The target is a fimbrial protein from an unclassified Pantoea.

Target sequence: MRSEIINREIMAIWLKSEGSRMQLSALFSGAGLGLACVLLTHSPANASSASAQINFSGTLVYPVPCTFNSAQLDVDLGDMVTTEIDGSNYRVDIDPGMDCTNAANDQLRLRFTGLPASDATLLQTNVNGFAMQFSQGTGNTKLDLNSWHNFDRNAIPVLRVVPVKESSAVLTPGAITALATLQIEYQ

Starting nanobody, numbered sequentially along the chain: QVQLVETGGGLVQAGGSLRLSCAASGNIFSINDMGWFRQAPGKQRELVAAIPRVGLTNYADSVKGRFTISRDNTKGSVYLQMNSLKPEDTAVYYCAALAEGSDGSLSTYWGRGTQVTVSS

All structures here come from modelling, and every effect on binding is predicted from them rather than measured.

Q: The binder's Leu106, in CDR3, rests against the target's Arg111, Thr113 and Asn146. Is L106S predicted to undermine what the starting design, our first reference, already does well?

A: Yes, severely, and the reference stays. With serine here, the model cannot place the binder with confidence. Leucine probably supplies a nonpolar surface against these residues that a short, polar side chain cannot replace.

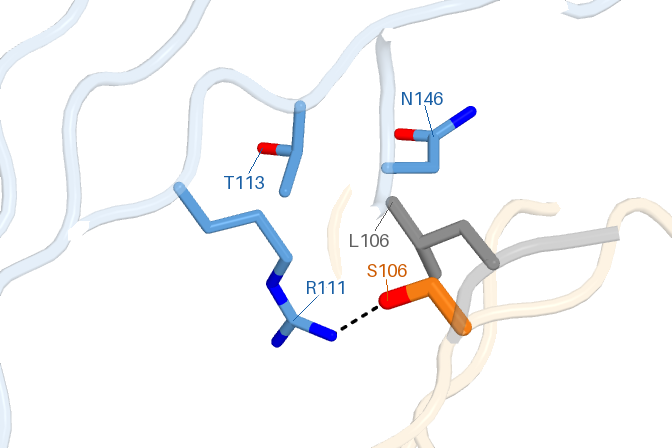
L106S beside the target's Arg111, Thr113 and Asn146, with the old side chain in gray, the new one in orange and target residues in blue. Dashes in these pictures mark polar contacts in a single prediction; the discussion ignores those that don't recur across predictions.

Q: Asn32, in the binder's CDR1, only grazes the target's Gln183. Does N32G make this a better binder in the model?

A: Yes, it does, and the mutant becomes the reference. Gly32 has no consistent contact with the target, so the contacts do not explain the gain. Glycine may let the loop take a more comfortable shape.

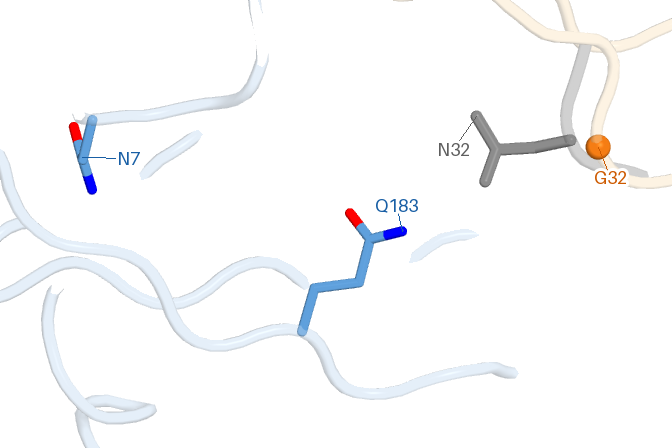
N32G, shown with the target's Asn7 and Gln183.

Q: Leu98 of CDR3 lies against the target's Thr113, Gly114 and Asn146. Would the binder be expected to bind better or worse after L98P?

A: Much worse, so the change is dropped. No reliable binding arrangement emerges. Proline lacks leucine's reach, restricts the backbone and removes its amide hydrogen, so it may spoil both the packing and the shape of CDR3.

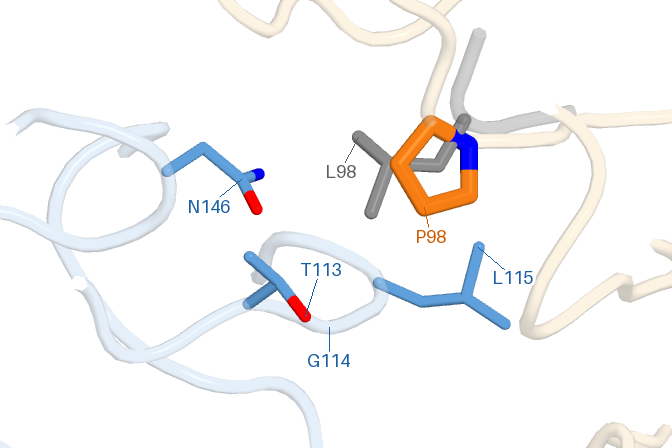
L98P among the target's Thr113, Gly114, Leu115 and Asn146.

Q: Ser102, also in CDR3, makes no lasting contact with the target. Does the S102Y mutant outperform the reference in predicted binding?

A: Yes, it outperforms, and S102Y joins N32G in the reference. The tyrosine finds no regular partner either. Elsewhere, the binder's Glu100 now lies near the target's Glu185, a pairing of like charges that would normally be unfavorable. Nothing in these contacts accounts for the improvement.

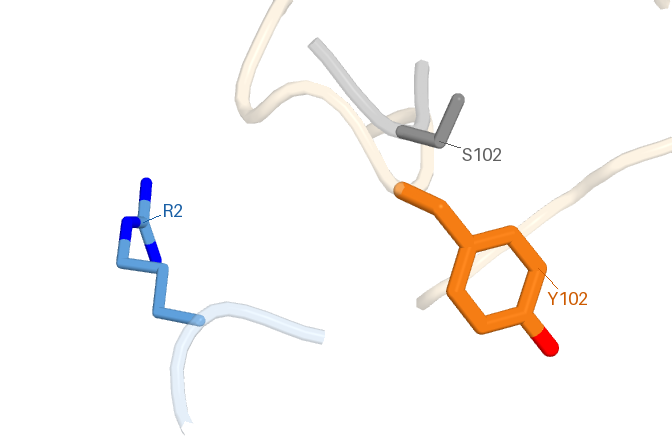
S102Y, shown with the target's Arg2.

Q: Pro52 in CDR2 sits against the target's Leu179, while Ser107 in CDR3 has no settled contact. Can you tell me if P52A/S107L compromises predicted binding?

A: It doesn't; it strengthens it, and both changes are carried forward. Ala52 only brushes Leu179, Leu107 gains no stable contact, and the binder's Leu56 now meets the target's Gln72. A smaller, less constrained residue might let CDR2 settle differently, but the benefit cannot be assigned to either change alone.

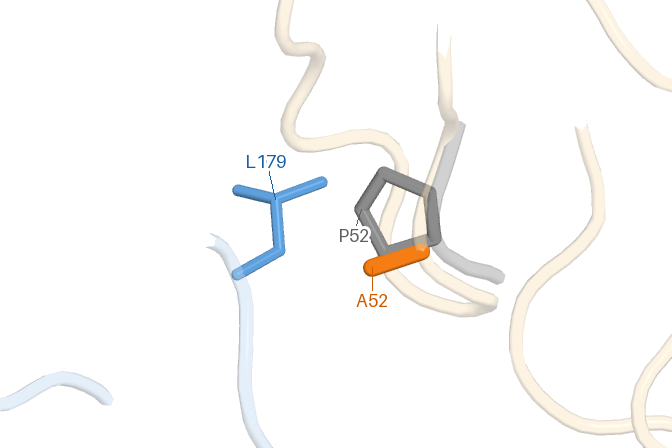
P52A next to the target's Leu179.

Q: Ile51 in CDR2 skims the target's Leu179, and the binder's Leu106 still covers Arg111, Thr113 and Asn146 on the target. Is I51K/L106Q expected to undermine the reference?

A: Yes, badly, and neither change is kept. Lys51 and Gln106 touch the same residues as their predecessors, so the contacts offer no explanation. Glutamine may be too polar for leucine's patch, or lysine may disturb a position that usually faces the nanobody's core.

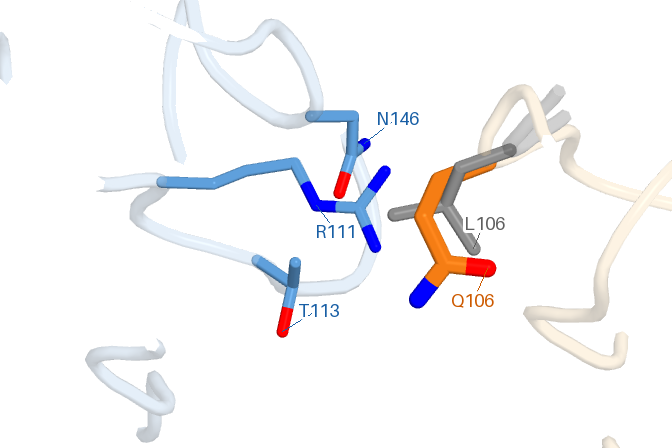
L106Q against the target's Arg111, Thr113 and Asn146.

Q: Asn58 in CDR2 hydrogen-bonds to the backbone and side chain of the target's Thr177, and nestles against that residue and Leu179. Does N58W make for a better predicted binder?

A: No, a far worse one, and the reference holds. Trp58 lies against the target's Thr125 and Asn126 instead. The binder's Ala52 and Leu56 close in on Leu179, and its Gly104 backbone bonds to the target's Arg111, while packing against the target's Asn128 and Gln72 is lost. The new contacts apparently cannot make up for the hydrogen bonds to Thr177.

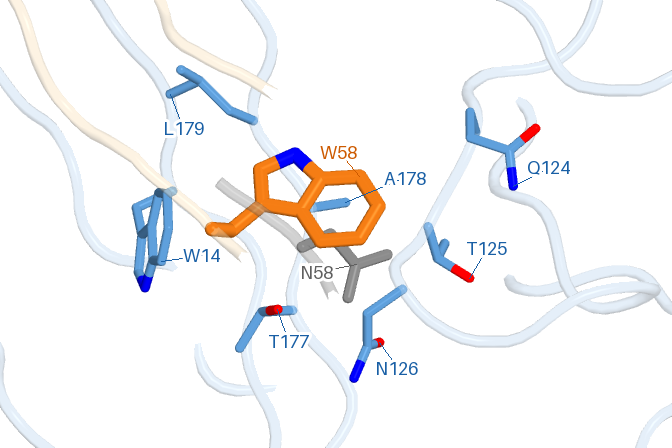
N58W with target residues including Thr125, Asn126, Thr177 and Leu179.

Q: Asp33 in CDR1 leans on the target's Leu115, and Leu56 in CDR2 on the target's Gln72. Would modelled binding be better or worse after D33M/L56T?

A: Worse, apparently, so the pair is set aside. Met33 reaches the target's Leu115, Leu179 and Ala180, and Thr56 moves to Leu179. The binder's Gln44 and Asp61 gain hydrogen bonds to the target's Ser168 and Asn126, respectively. However, the binder's Glu100 loses its salt bridge to the target's Arg111, along with its closeness to Glu185. Losing that bridge may outweigh the added contacts, though either change could be responsible.

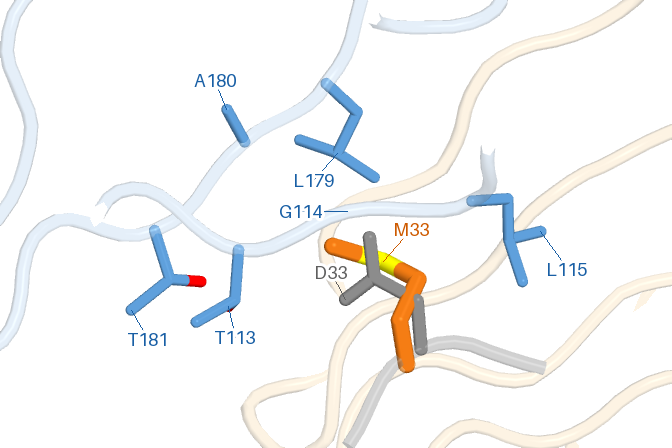
D33M with target residues including Leu115, Leu179 and Ala180.

Q: Gly104 in CDR3 is in faint contact with the target's Arg111 and Trp148. Is the G104W mutant predicted to outperform the reference?

A: No, it underperforms by a wide margin, and glycine stays. Trp104 finds no lasting hold on the target. The binder's Asp61 gains a hydrogen bond to the target's Asn126, while the framework's Glu46 leaves the target's Asn128. The loop may need glycine's flexibility or small size here.

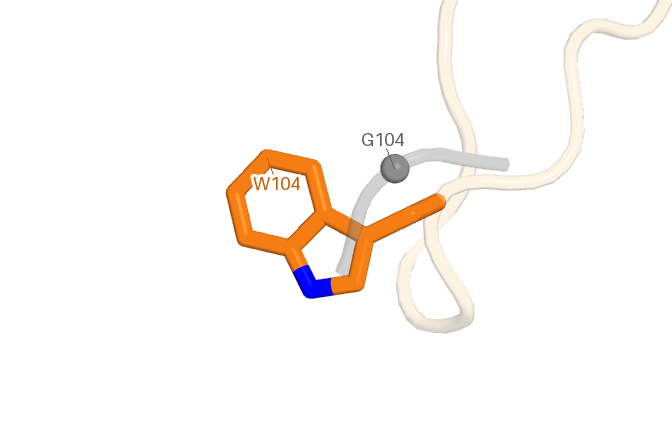
G104W, with no target residue close enough to be drawn.

Q: Tyr59 in CDR2 only just reaches the target's Asn126. Can you tell me if Y59M compromises binding?

A: No, predicted binding is intact and about the same, so the reference is unchanged. Met59 touches Asn126 just as lightly, which suggests that the aromatic ring contributes little to the interface.

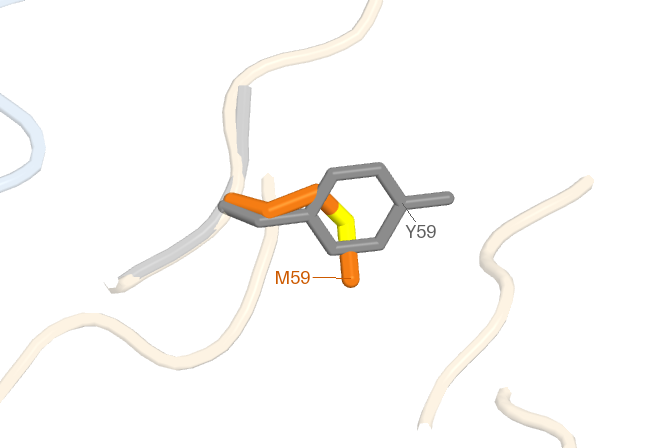
Y59M, with the old binder laid onto the new pose and no target residue near enough to show.

Q: The binder's Asn58 bonds to the target's Thr177 and touches Leu179, while the binder's Leu106 lies over the target's Arg111, Thr113 and Asn146. Does N58Y/L106F undermine the reference's computed binding?

A: Yes, heavily, and the mutant is discarded. Tyr58 hydrogen-bonds to the backbone of the target's Gln124 and spreads over Thr125, Asn126, Thr177, Ala178 and Leu179. Phe106 keeps leucine's partners. The binder's Leu47 backbone also bonds to the target's Asn128, and its Leu56 and Leu98 reach the target's Leu179 and Leu115, respectively. As with N58W, the missing bonds to Thr177 are a plausible cause, although phenylalanine may share the blame.

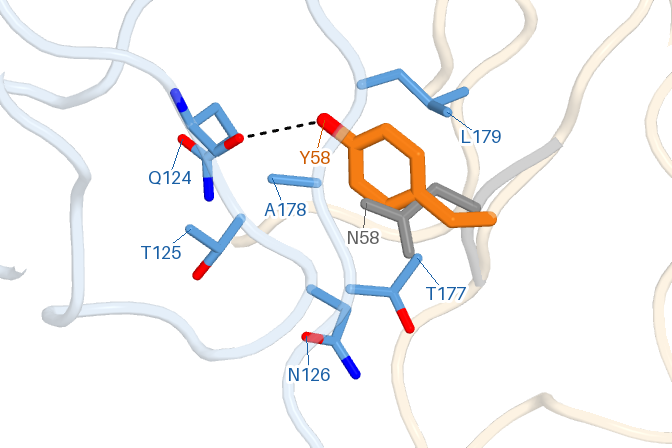
N58Y with target residues including Gln124, Asn126, Thr177 and Leu179.

Q: Gly35 in CDR1 makes glancing contact with the target's Leu115. Is G35Y expected to make this a better binder?

A: No, a much worse one, and it is not adopted. Tyr35 presses on Leu115 and the binder shifts. Its Asp33 trades Leu115 for a hydrogen bond to the target's Thr181, and its Thr108 meets Leu115. The framework's Phe37 and Glu46 lose the target's Gln124 and Asn128. The ring probably fills space that Leu115 needs.

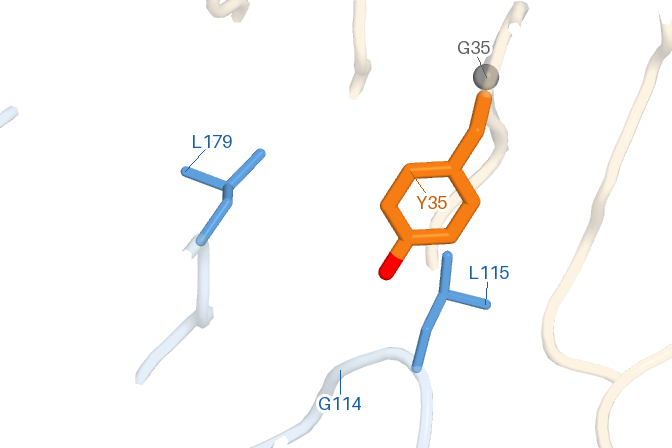
G35Y near the target's Gly114, Leu115 and Leu179, with the old binder laid onto the new pose.

Q: Ala50 in CDR2 lightly touches the target's Leu115 and Leu179. Would the binder bind better or worse after A50W?

A: Far worse, by prediction, so alanine remains. Trp50 packs against both leucines, but the binder's Asp33, Glu46 and Leu98 lose their respective contacts with the target's Leu115, Asn128 and Thr113. Tryptophan suits leucine chemically, yet its bulk seems to wedge the surrounding surfaces apart.

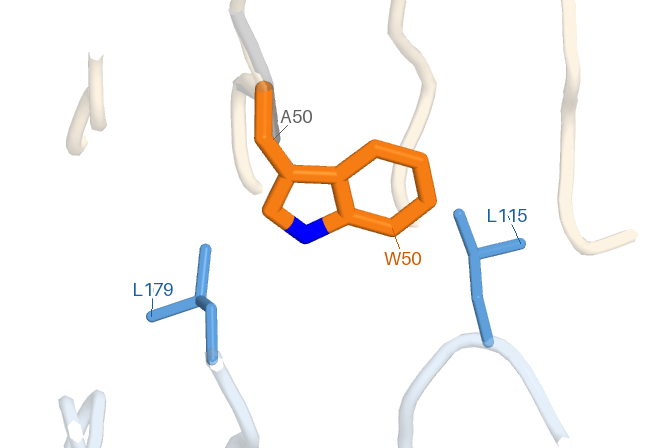
A50W beside the target's Leu115 and Leu179, with the old binder laid onto the new pose.

Q: The binder's Tyr59 has only its marginal contact with the target's Asn126. Does the Y59L mutant outperform the reference in the model?

A: No, they perform alike, and tyrosine is retained. Leu59 still grazes Asn126, while the binder's Leu56 loses the target's Gln72 at no evident cost. Together with Y59M, this suggests a peripheral position that accepts different hydrophobic side chains.

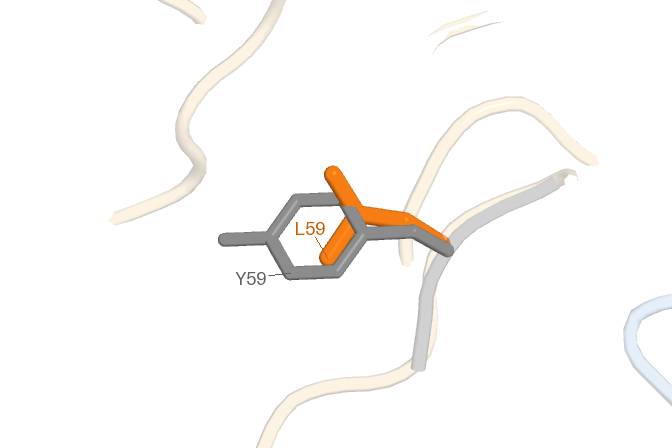
Y59L, with no target residue within drawing distance.

Q: Ala52 in CDR2 scarcely reaches the target's Leu179. Can you tell me if A52W compromises binding?

A: Yes, predicted binding is compromised, and the reference stands. Trp52 lies against Leu179 and hydrogen-bonds to its backbone, but the binder's Asn58 loses its packing there and Leu56 parts from the target's Gln72. The large ring may win its contacts at its neighbors' expense.

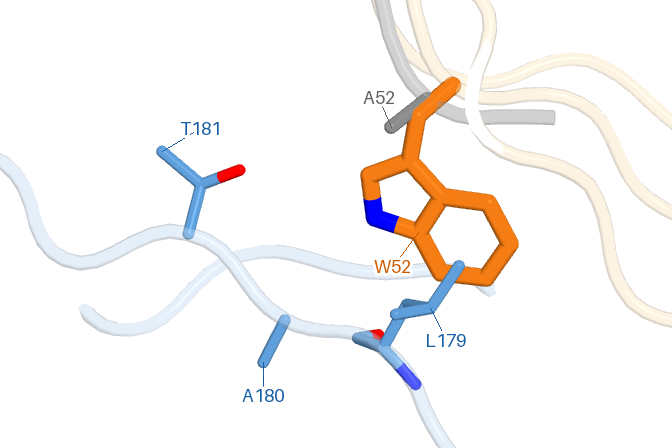
A52W alongside the target's Leu179, Ala180 and Thr181.

Q: The binder's Gly35 brushes the target's Leu115, and its Leu106 rests on the target's Arg111, Thr113 and Asn146. Is G35S/L106Q predicted to undermine what the reference does well?

A: Yes, severely, and both changes are dropped. The model finds no dependable placement for this mutant. Crowding at position 35 and lost nonpolar packing at 106 would each fit the earlier results, but their effects cannot be separated here.

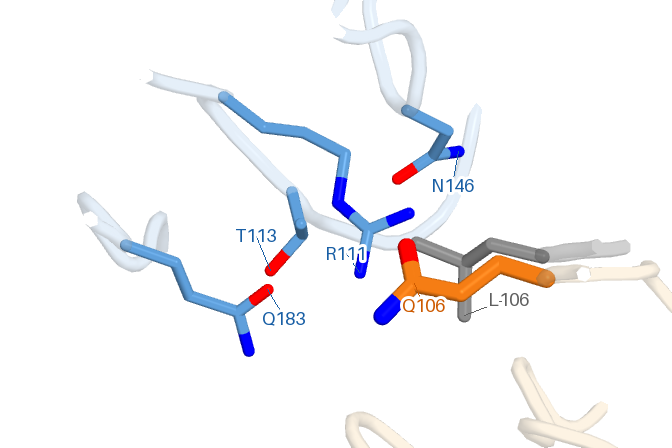
L106Q with the target's Arg111, Thr113, Asn146 and Gln183, the mutant laid onto the earlier design's pose.

Q: Which design is best overall?

A: The one carrying N32G/P52A/S102Y/S107L. It is predicted to bind far better than the starting nanobody, and its interface is modelled with confidence.

Final sequence: QVQLVETGGGLVQAGGSLRLSCAASGNIFSIGDMGWFRQAPGKQRELVAAIARVGLTNYADSVKGRFTISRDNTKGSVYLQMNSLKPEDTAVYYCAALAEGYDGSLLTYWGRGTQVTVSS

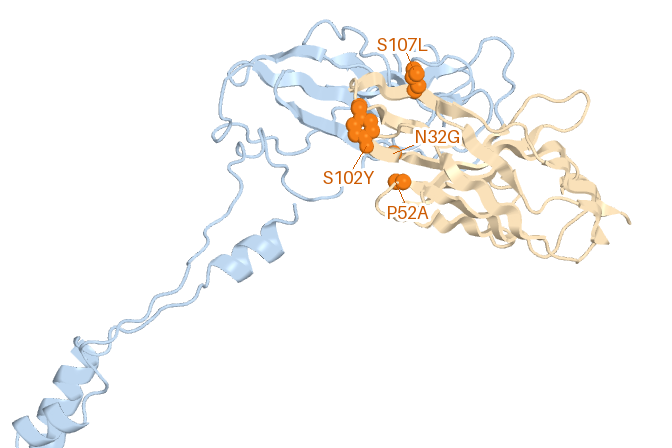
The whole final complex, with the target in pale blue, the binder in pale orange and the side chains that differ from the start as orange spheres.

Q: What does this target want from a binder?

A: The predictions favor leucines at binder positions 98 and 106, covering the target's surface around Thr113 and Asn146, and a compact asparagine at 58 that hydrogen-bonds to the target's Thr177. The salt bridge from the binder's Glu100 to the target's Arg111 also looks worth keeping, though no mutant tests it alone. Around these, the binder's Asp33 meets the target's Leu115, Phe37 and Leu47 meet Gln124, Gln44 and Glu46 meet Asn128, and Thr108 meets Pro116.

The predicted gains come from positions with little direct contact in the final design: Gly32, Tyr102, and Ala52 together with Leu107. Position 59 tolerates methionine or leucine without benefit.

The predictions favor keeping binder positions 35, 50, 52 and 104 small, and avoiding proline at 98, serine and probably other polar residues at 106, and aromatic rings at 58. Against this target, a bulky side chain that adds contacts of its own often costs the binder others it already has.